The target is a bacterial cytoplasmic protein, or possibly one domain of it, and the binder is an antibody Fv with a heavy chain (HC) and a light chain (LC).

Target sequence: MPDYIDAHEFSSNHKEQLSKDKICGCFYCLKIYNPNEIEEWIKDINGTAICPYCGIDSVIGESSGYSITVEFLSKMKKYWF

Starting design: VH: EVQLVESGGGLVQPGGSLRLSCAASGFTLRYYRMDWVRQAPGKGLEWVADVQTVNDKIIYNQRFKGRFTLSVDRSKNTLYLQMNSLRAEDTAVYYCARSYKSLRYLFYWGQGTLVTVSS VL: DIQMTQSPSSLSASVGDRVTITCKASQDVRFLLAWYQQKPGKAPKLLIYSAKYLATGVPSRFSGSGSGTDFTLTISSLQPEDFATYYCQQLLKSPYTFGQGTKVEIK

Backbone model:
Amino acid sequence: MPDYIDAHEFSSNHKEQLSKDKICGCFYCLKIYNPNEIEEWIKDINGTAICPYCGIDSVIGESSGYSITVEFLSKMKKYWF
Amino acid sequence: EVQLVESGGGLVQPGGSLRLSCAASGFTLRYYRMDWVRQAPGKGLEWVADVQTVNDKIIYNQRFKGRFTLSVDRSKNTLYLQMNSLRAEDTAVYYCARSYKSLRYLFYWGQGTLVTVSS
Amino acid sequence: DIQMTQSPSSLSASVGDRVTITCKASQDVRFLLAWYQQKPGKAPKLLIYSAKYLATGVPSRFSGSGSGTDFTLTISSLQPEDFATYYCQQLLKSPYTFGQGTKVEIK
Repeated sequence: MPDYIDAHEFSSNHKEQLSKDKICGCFYCLKIYNPNEIEEWIKDINGTAICPYCGIDSVIGESSGYSITVEFLSKMKKYWF
Repeated sequence: EVQLVESGGGLVQPGGSLRLSCAASGFTLRYYRMDWVRQAPGKGLEWVADVQTVNDKIIYNQRFKGRFTLSVDRSKNTLYLQMNSLRAEDTAVYYCARSYKSLRYLFYWGQGTLVTVSS
Repeated sequence: DIQMTQSPSSLSASVGDRVTITCKASQDVRFLLAWYQQKPGKAPKLLIYSAKYLATGVPSRFSGSGSGTDFTLTISSLQPEDFATYYCQQLLKSPYTFGQGTKVEIK
């Protein structure tokens, strides 16, 4: 089972988790940054981050348990985009 | 407020063509996934195609590839479906839908436009 | 293509009943499953996404469960406005196929 398919579950409804993280990344633009840079959130049940660099709701944080690296994010991009 | 308004449906003879439009308002297409879904009278839903407007990547249900072409005009905030070589079985209500940016679930739907293919 | 099979194809129920609709995928679709409600003459409305999350504005009497190949939509106490046709859709692999639908009718 490819990890980068399952990891997508942790890219929505994750405002609380991201608030505790120091590292997150966007699997569209591949930038890695501190979640405190996130300014915009989709108003769904639990809050979904919008990447401040590309405007896509494709942000995953370290609390997901997945590696936040350009390599991993690139695999996610290839499958999801 | 997000709105999707389909138009361009109507009566067409077999072998004919139609171009459907989906005018979007309340958001900019660039960062969203947009879909066409159809429903024959009294039947279920059938996914036709989608586009990732950020990179213009289009994925078709293979049964429609070659006959149906999806396109986007960002300046008009409008999604199109060009339908060629129409057959009676293409008779359906055609819906335009939008997902969230990275998610594929169809959160917003238009009211649909009816295409009738009949002699 | 991944086939989505709903059960039952139709059911009759009374207001207040607990209703359960199932959706079975021909292949593992993980959590990538949506449920839609459609009333006659209207566009579908998203109820559940990612198998278990309620879409905005959906009443809490609706719930979704399951993963992999077996999924369930539950209405804990059926209301008059819930008489509709329900569809599941898998979103793992194109074509993103729907189930055949389950019509819920008033008894």

The site combines helical residues, including H8, E9 and W80, with loops that carry M1, Y28, the stretch from G55 to D57, and the terminal F81. Binder residues are marked HC or LC and numbered sequentially along each chain; unmarked residues belong to the target. All structures and outcomes here come from computer prediction, not from an assay.

The first candidate changes HC N to W at position 55 and HC S to V at position 102. HC N55 grazes Y28 and F81, while HC S102 hydrogen-bonds to D57 through both side chain and backbone. Think of the pair as a predicted downgrade from the starting design. No reliable pose emerges. Valine lacks the hydroxyl and tryptophan adds bulk, so either could be responsible.

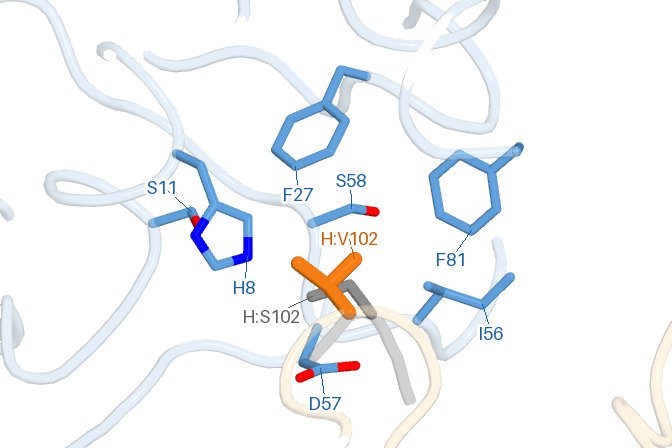
HC S to V at position 102 near H8, D57 and F81, with the old side chain gray, the new one orange and target residues blue. Only one of the repeated predictions is pictured each time, with dashes for its possible hydrogen bonds; a bond that most other predictions lack is treated as absent in the text.

Next come HC Y to K at position 31 and HC R to I at position 104. HC Y31 has no stable contact, and HC R104 rests against W80. This variant is predicted to bind less strongly than the best design so far. Its placement is uncertain, so contacts cannot tell us why.

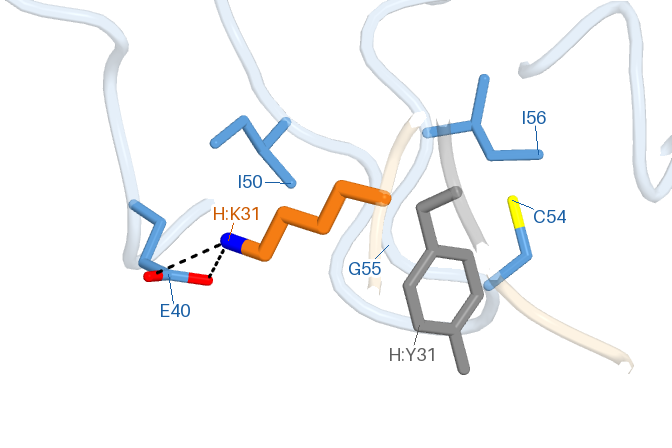
HC Y to K at position 31, with C54, G55 and I56.

Now take HC Y to N at position 31 with HC L to S at position 103. The tyrosine has no regular partner, and the leucine only brushes H8, S12 and D57. In the prediction, the pair seems to hurt binding. The complex has no dependable pose, and the sparse original contacts do not explain the loss.

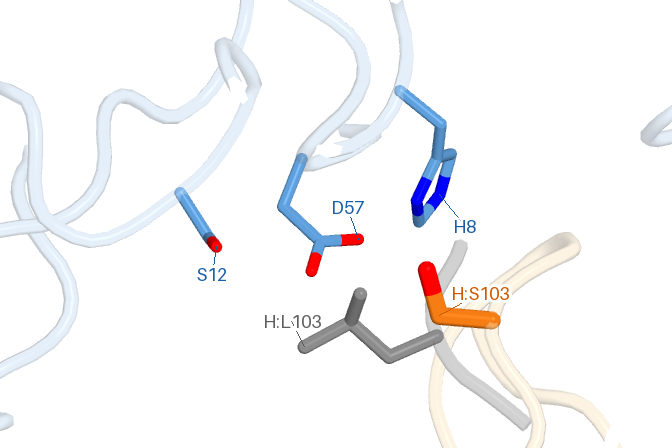
HC L to S at position 103, overlaid on the earlier pose beside H8, S12 and D57.

Another candidate combines HC K to S at position 57 with LC Y to F at position 49. The lysine hydrogen-bonds to the F81 backbone, and the tyrosine, a framework residue, to N13. The pair likely leaves predicted complex formation unaffected, and is not kept. The pose shifts: HC S57 is out of contact, while LC F49 lies against Y28, C54, G55 and I56. New packing may offset the lost hydrogen bonds.

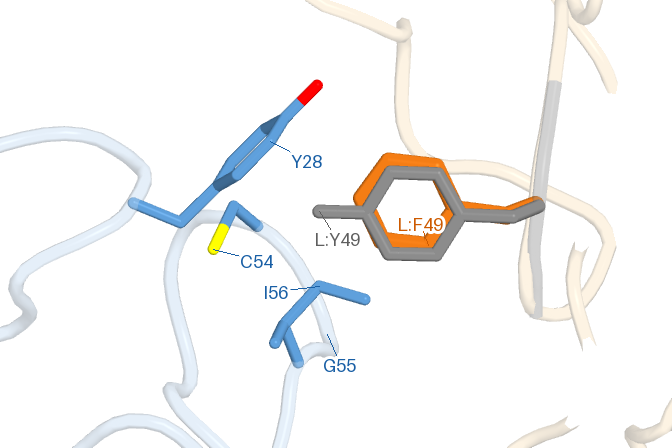
LC Y to F at position 49 in the new pose, with Y28, C54, G55 and I56.

Consider HC Q to R at position 52 with HC R to L at position 104. HC Q52 lies against F81 and hydrogen-bonds to its backbone; HC R104 contacts W80. Engineered into the best design so far, these mutations loosen predicted binding. No convincing pose remains. Arginine may be too long to reproduce the glutamine's bond, though the pair does not isolate that effect.

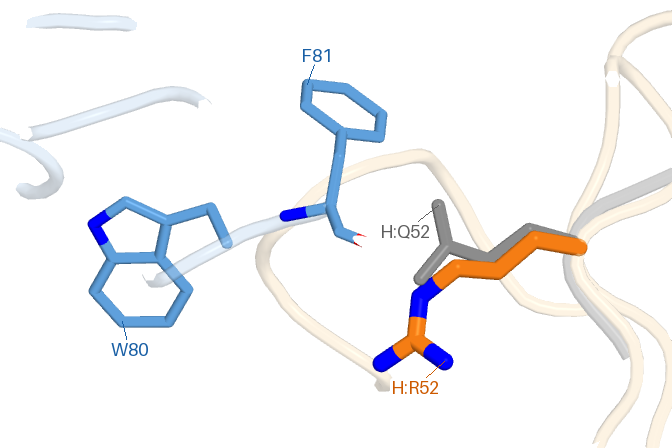
HC Q to R at position 52, overlaid on the earlier pose beside W80 and F81.

We turn to HC V to A at position 54 and HC R to Q at position 104, where the old residues touch Y28 and W80 respectively. The computed verdict is inconsequential, so the starting design stays. Neither new residue holds a contact, but the binder repositions, bringing HC F107 and LC Y49 onto Y28 and HC K101 onto H8. These gains plausibly compensate.

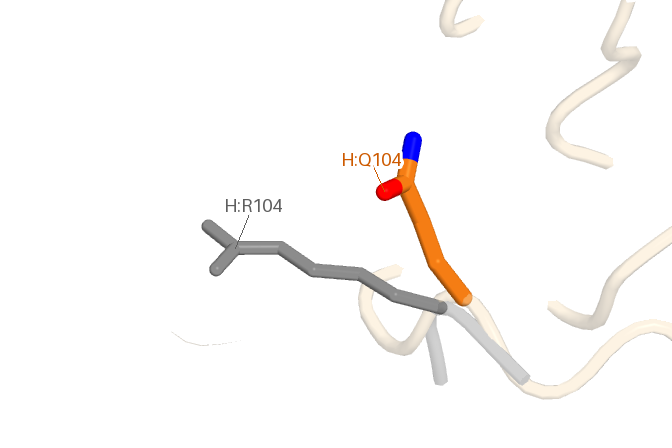
HC R to Q at position 104, shown in the new pose.

Two familiar mutations now meet: HC L to S at position 103 and HC R to L at position 104. The old residues skim H8, S12 and D57, and lean on W80, respectively. Think of this as neutral for predicted binding; it is not carried forward. In a shifted pose, HC S103 meets I56, HC L104 has no lasting contact, and HC Y31 reaches H8. Both mutations appeared in weaker candidates, so their effects seem to depend on context.

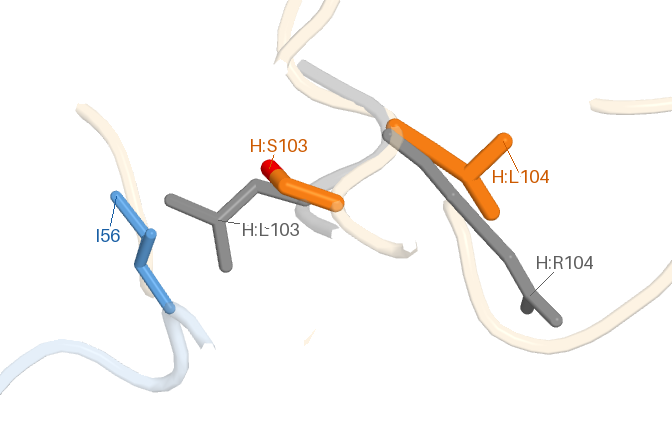
HC L to S at position 103 and R to L at position 104 in the new pose, with I56.

The next candidate changes LC R to Y at position 30, in CDR-L1. The arginine touches M1 and forms a salt bridge with D6. The variant is predicted to bind more strongly and becomes the best design so far. LC Y30 lies against M1, P2 and I5, and as the pose adjusts, HC S102 trades a hydrogen bond with D57 for one with H8. An aromatic ring on this nonpolar patch is probably worth more than the salt bridge.

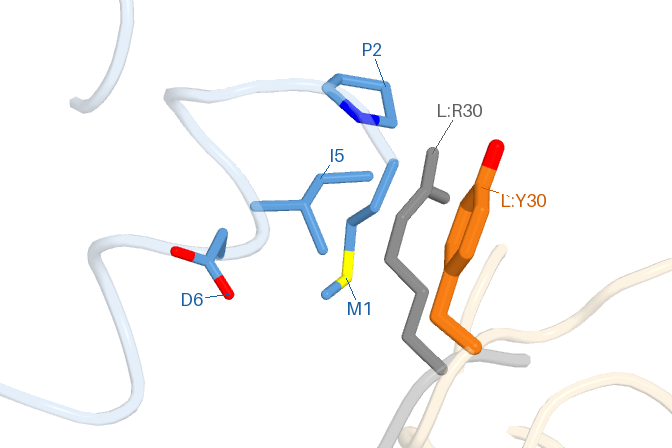
LC R to Y at position 30, with M1, P2, I5 and D6.

On that background, HC Q goes to S at position 52, replacing the side chain that contacts F81 and bonds to its backbone. The mutation seems to hurt predicted binding severely. No trustworthy pose is found. Serine is probably too short to reach; together with the arginine candidate, this suggests that glutamine's length and geometry matter.

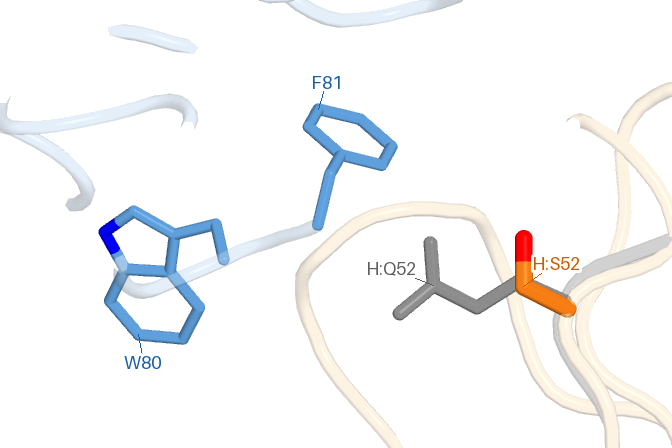
HC Q to S at position 52, overlaid on the earlier pose beside W80 and F81.

Now change LC Y to F at position 30 and LC F to W at position 31. The tyrosine covers M1, P2 and I5, and the phenylalanine M1 and I5. The pair likely disfavors complex formation in the model. LC F30 retains only P2, LC W31 gains no new partner, and HC K101 and HC S102 lose packing on I56 and F27 respectively. Ring shape may matter here, though we cannot separate the two mutations.

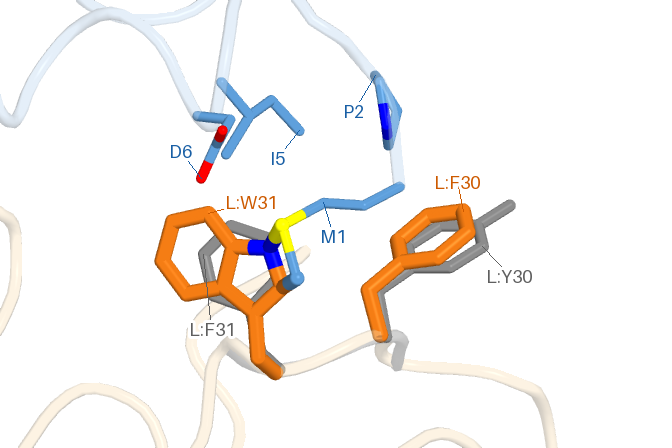
LC Y to F at position 30 and F to W at position 31 in the new pose, with M1, P2, I5 and D6.

Next is HC K to W at position 57, where lysine donates a hydrogen bond to the F81 backbone. Introduced into the best design so far, it greatly loosens predicted binding. The binder has no well-defined placement. Serine was tolerated here in a paired candidate, so the large indole ring is a likelier cause than the lost bond alone.

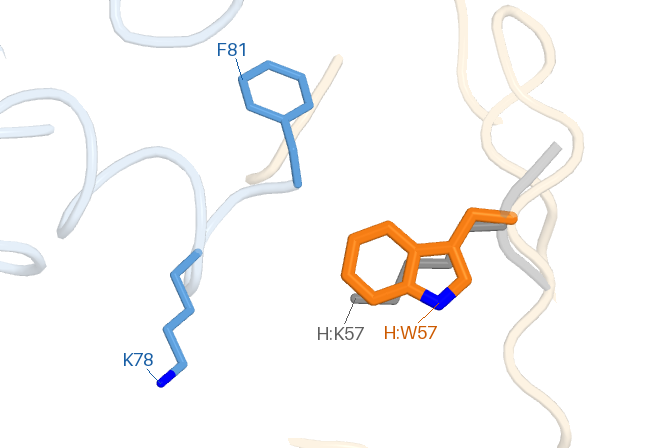
HC K to W at position 57, overlaid on the earlier pose beside K78 and F81.

Take HC K to I at position 101 with LC K to S at position 93. HC K101, in CDR-H3, hydrogen-bonds to the G55 backbone and lies against I56 and D57; LC K93 makes no stable contact. The computed verdict is strongly beneficial, and both mutations are kept. HC I101 contacts I56 and F81, and its backbone bonds to D57. HC Y100 and HC S102 gain packing on D57, while LC S93 stays out of contact. A branched hydrocarbon plausibly suits these nonpolar neighbors, although neither mutation is tested alone.

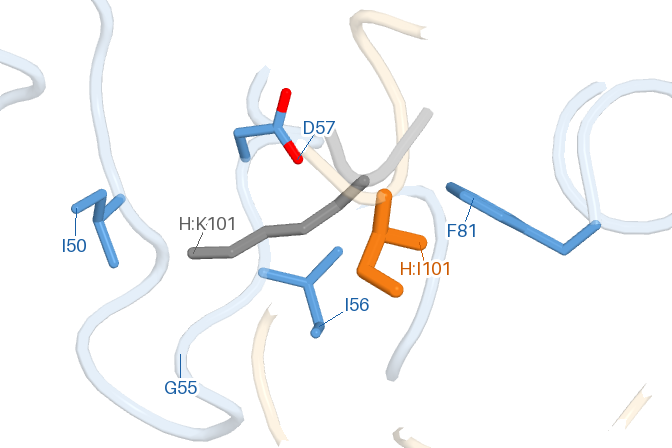
HC K to I at position 101, with G55, I56, D57 and F81.

Then HC S goes to G at position 102. The serine hydrogen-bonds to H8, bonds through its backbone to D57, and touches D57 and F81. Think of this as a downgrade to predicted binding. Glycine keeps only the backbone bond; elsewhere, LC K52 loses its salt bridge with E9 and LC Y30 loses P2. The small hydroxyl side chain probably helps hold the loop in place.

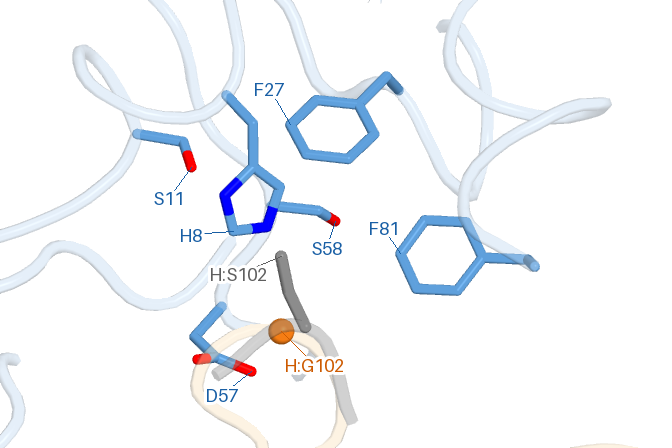
HC S to G at position 102, with H8, D57 and F81.

Consider LC Y to W at position 49, where tyrosine now hydrogen-bonds to N13 and D44. This variant is expected to bind less strongly than the best design so far. LC W49 packs against S12, N13 and I45 but makes neither bond. HC Y100 picks up D44, while LC L54 loses I45 and LC T56 loses its bond to the K43 backbone. In this pose, added bulk seems a poor exchange for the hydroxyl.

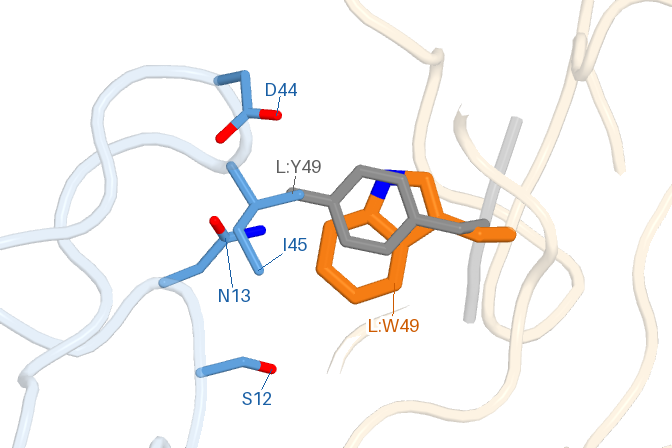
LC Y to W at position 49, with S12, N13, D44 and I45.

Now combine HC Y to N at position 31 with HC R to K at position 104. At this stage the tyrosine touches G55, and the arginine lies on W80 and bonds to its backbone. The pair seems to help predicted binding and is kept. HC N31 contacts both G55 and I56, while HC K104 only grazes W80. The smaller asparagine may fit this loop more closely, but it also appeared in a weaker candidate, and neither mutation can take sole credit.

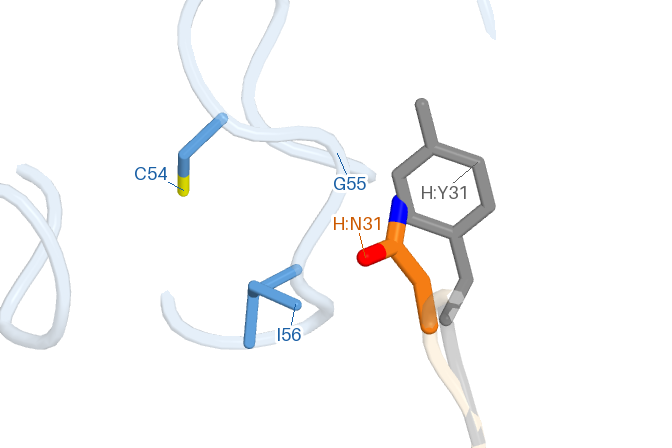
HC Y to N at position 31, with C54, G55 and I56.

This candidate is the overall best, with a confidently modelled interface and predicted binding far stronger than the start. It carries HC N31, HC I101, HC K104, LC Y30 and LC S93.

Final design: VH: EVQLVESGGGLVQPGGSLRLSCAASGFTLRNYRMDWVRQAPGKGLEWVADVQTVNDKIIYNQRFKGRFTLSVDRSKNTLYLQMNSLRAEDTAVYYCARSYISLKYLFYWGQGTLVTVSS VL: DIQMTQSPSSLSASVGDRVTITCKASQDVYFLLAWYQQKPGKAPKLLIYSAKYLATGVPSRFSGSGSGTDFTLTISSLQPEDFATYYCQQLLSSPYTFGQGTKVEIK

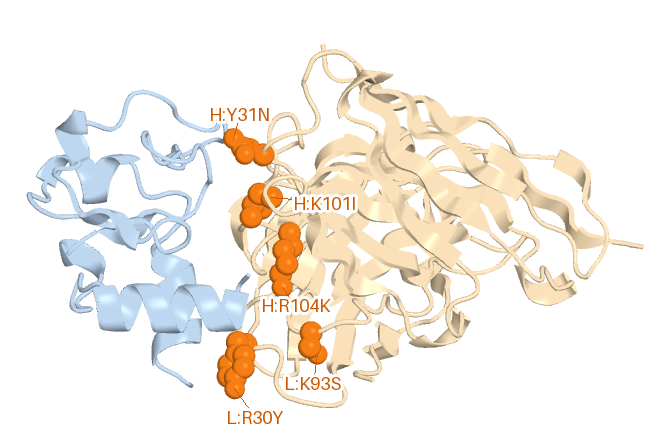
The final complex, with the target pale blue, the binder pale orange and side chains that differ from the start as orange spheres.

What does this target want? The predictions favor a CDR-H3 whose backbone at HC positions 101 to 103 bonds to D57, with a hydrophobic side chain at HC 101 against I56 and F81, and serine at HC 102 reaching H8. They favor HC Q52 and HC K57 as donors to the F81 backbone, LC Y30 and LC F31 on the nonpolar N-terminal patch, and LC Y49 bridging N13 and D44. HC N31 and HC K104 are supported as a pair, and arginine at HC 104 appears dispensable.

The predictions argue against shortening HC Q52, removing the side chain of HC S102, or placing tryptophan at HC 57 or LC 49. Overall, they favor nonpolar side chains on the target's nonpolar patches, with hydrogen-bonding groups of the right reach beside them.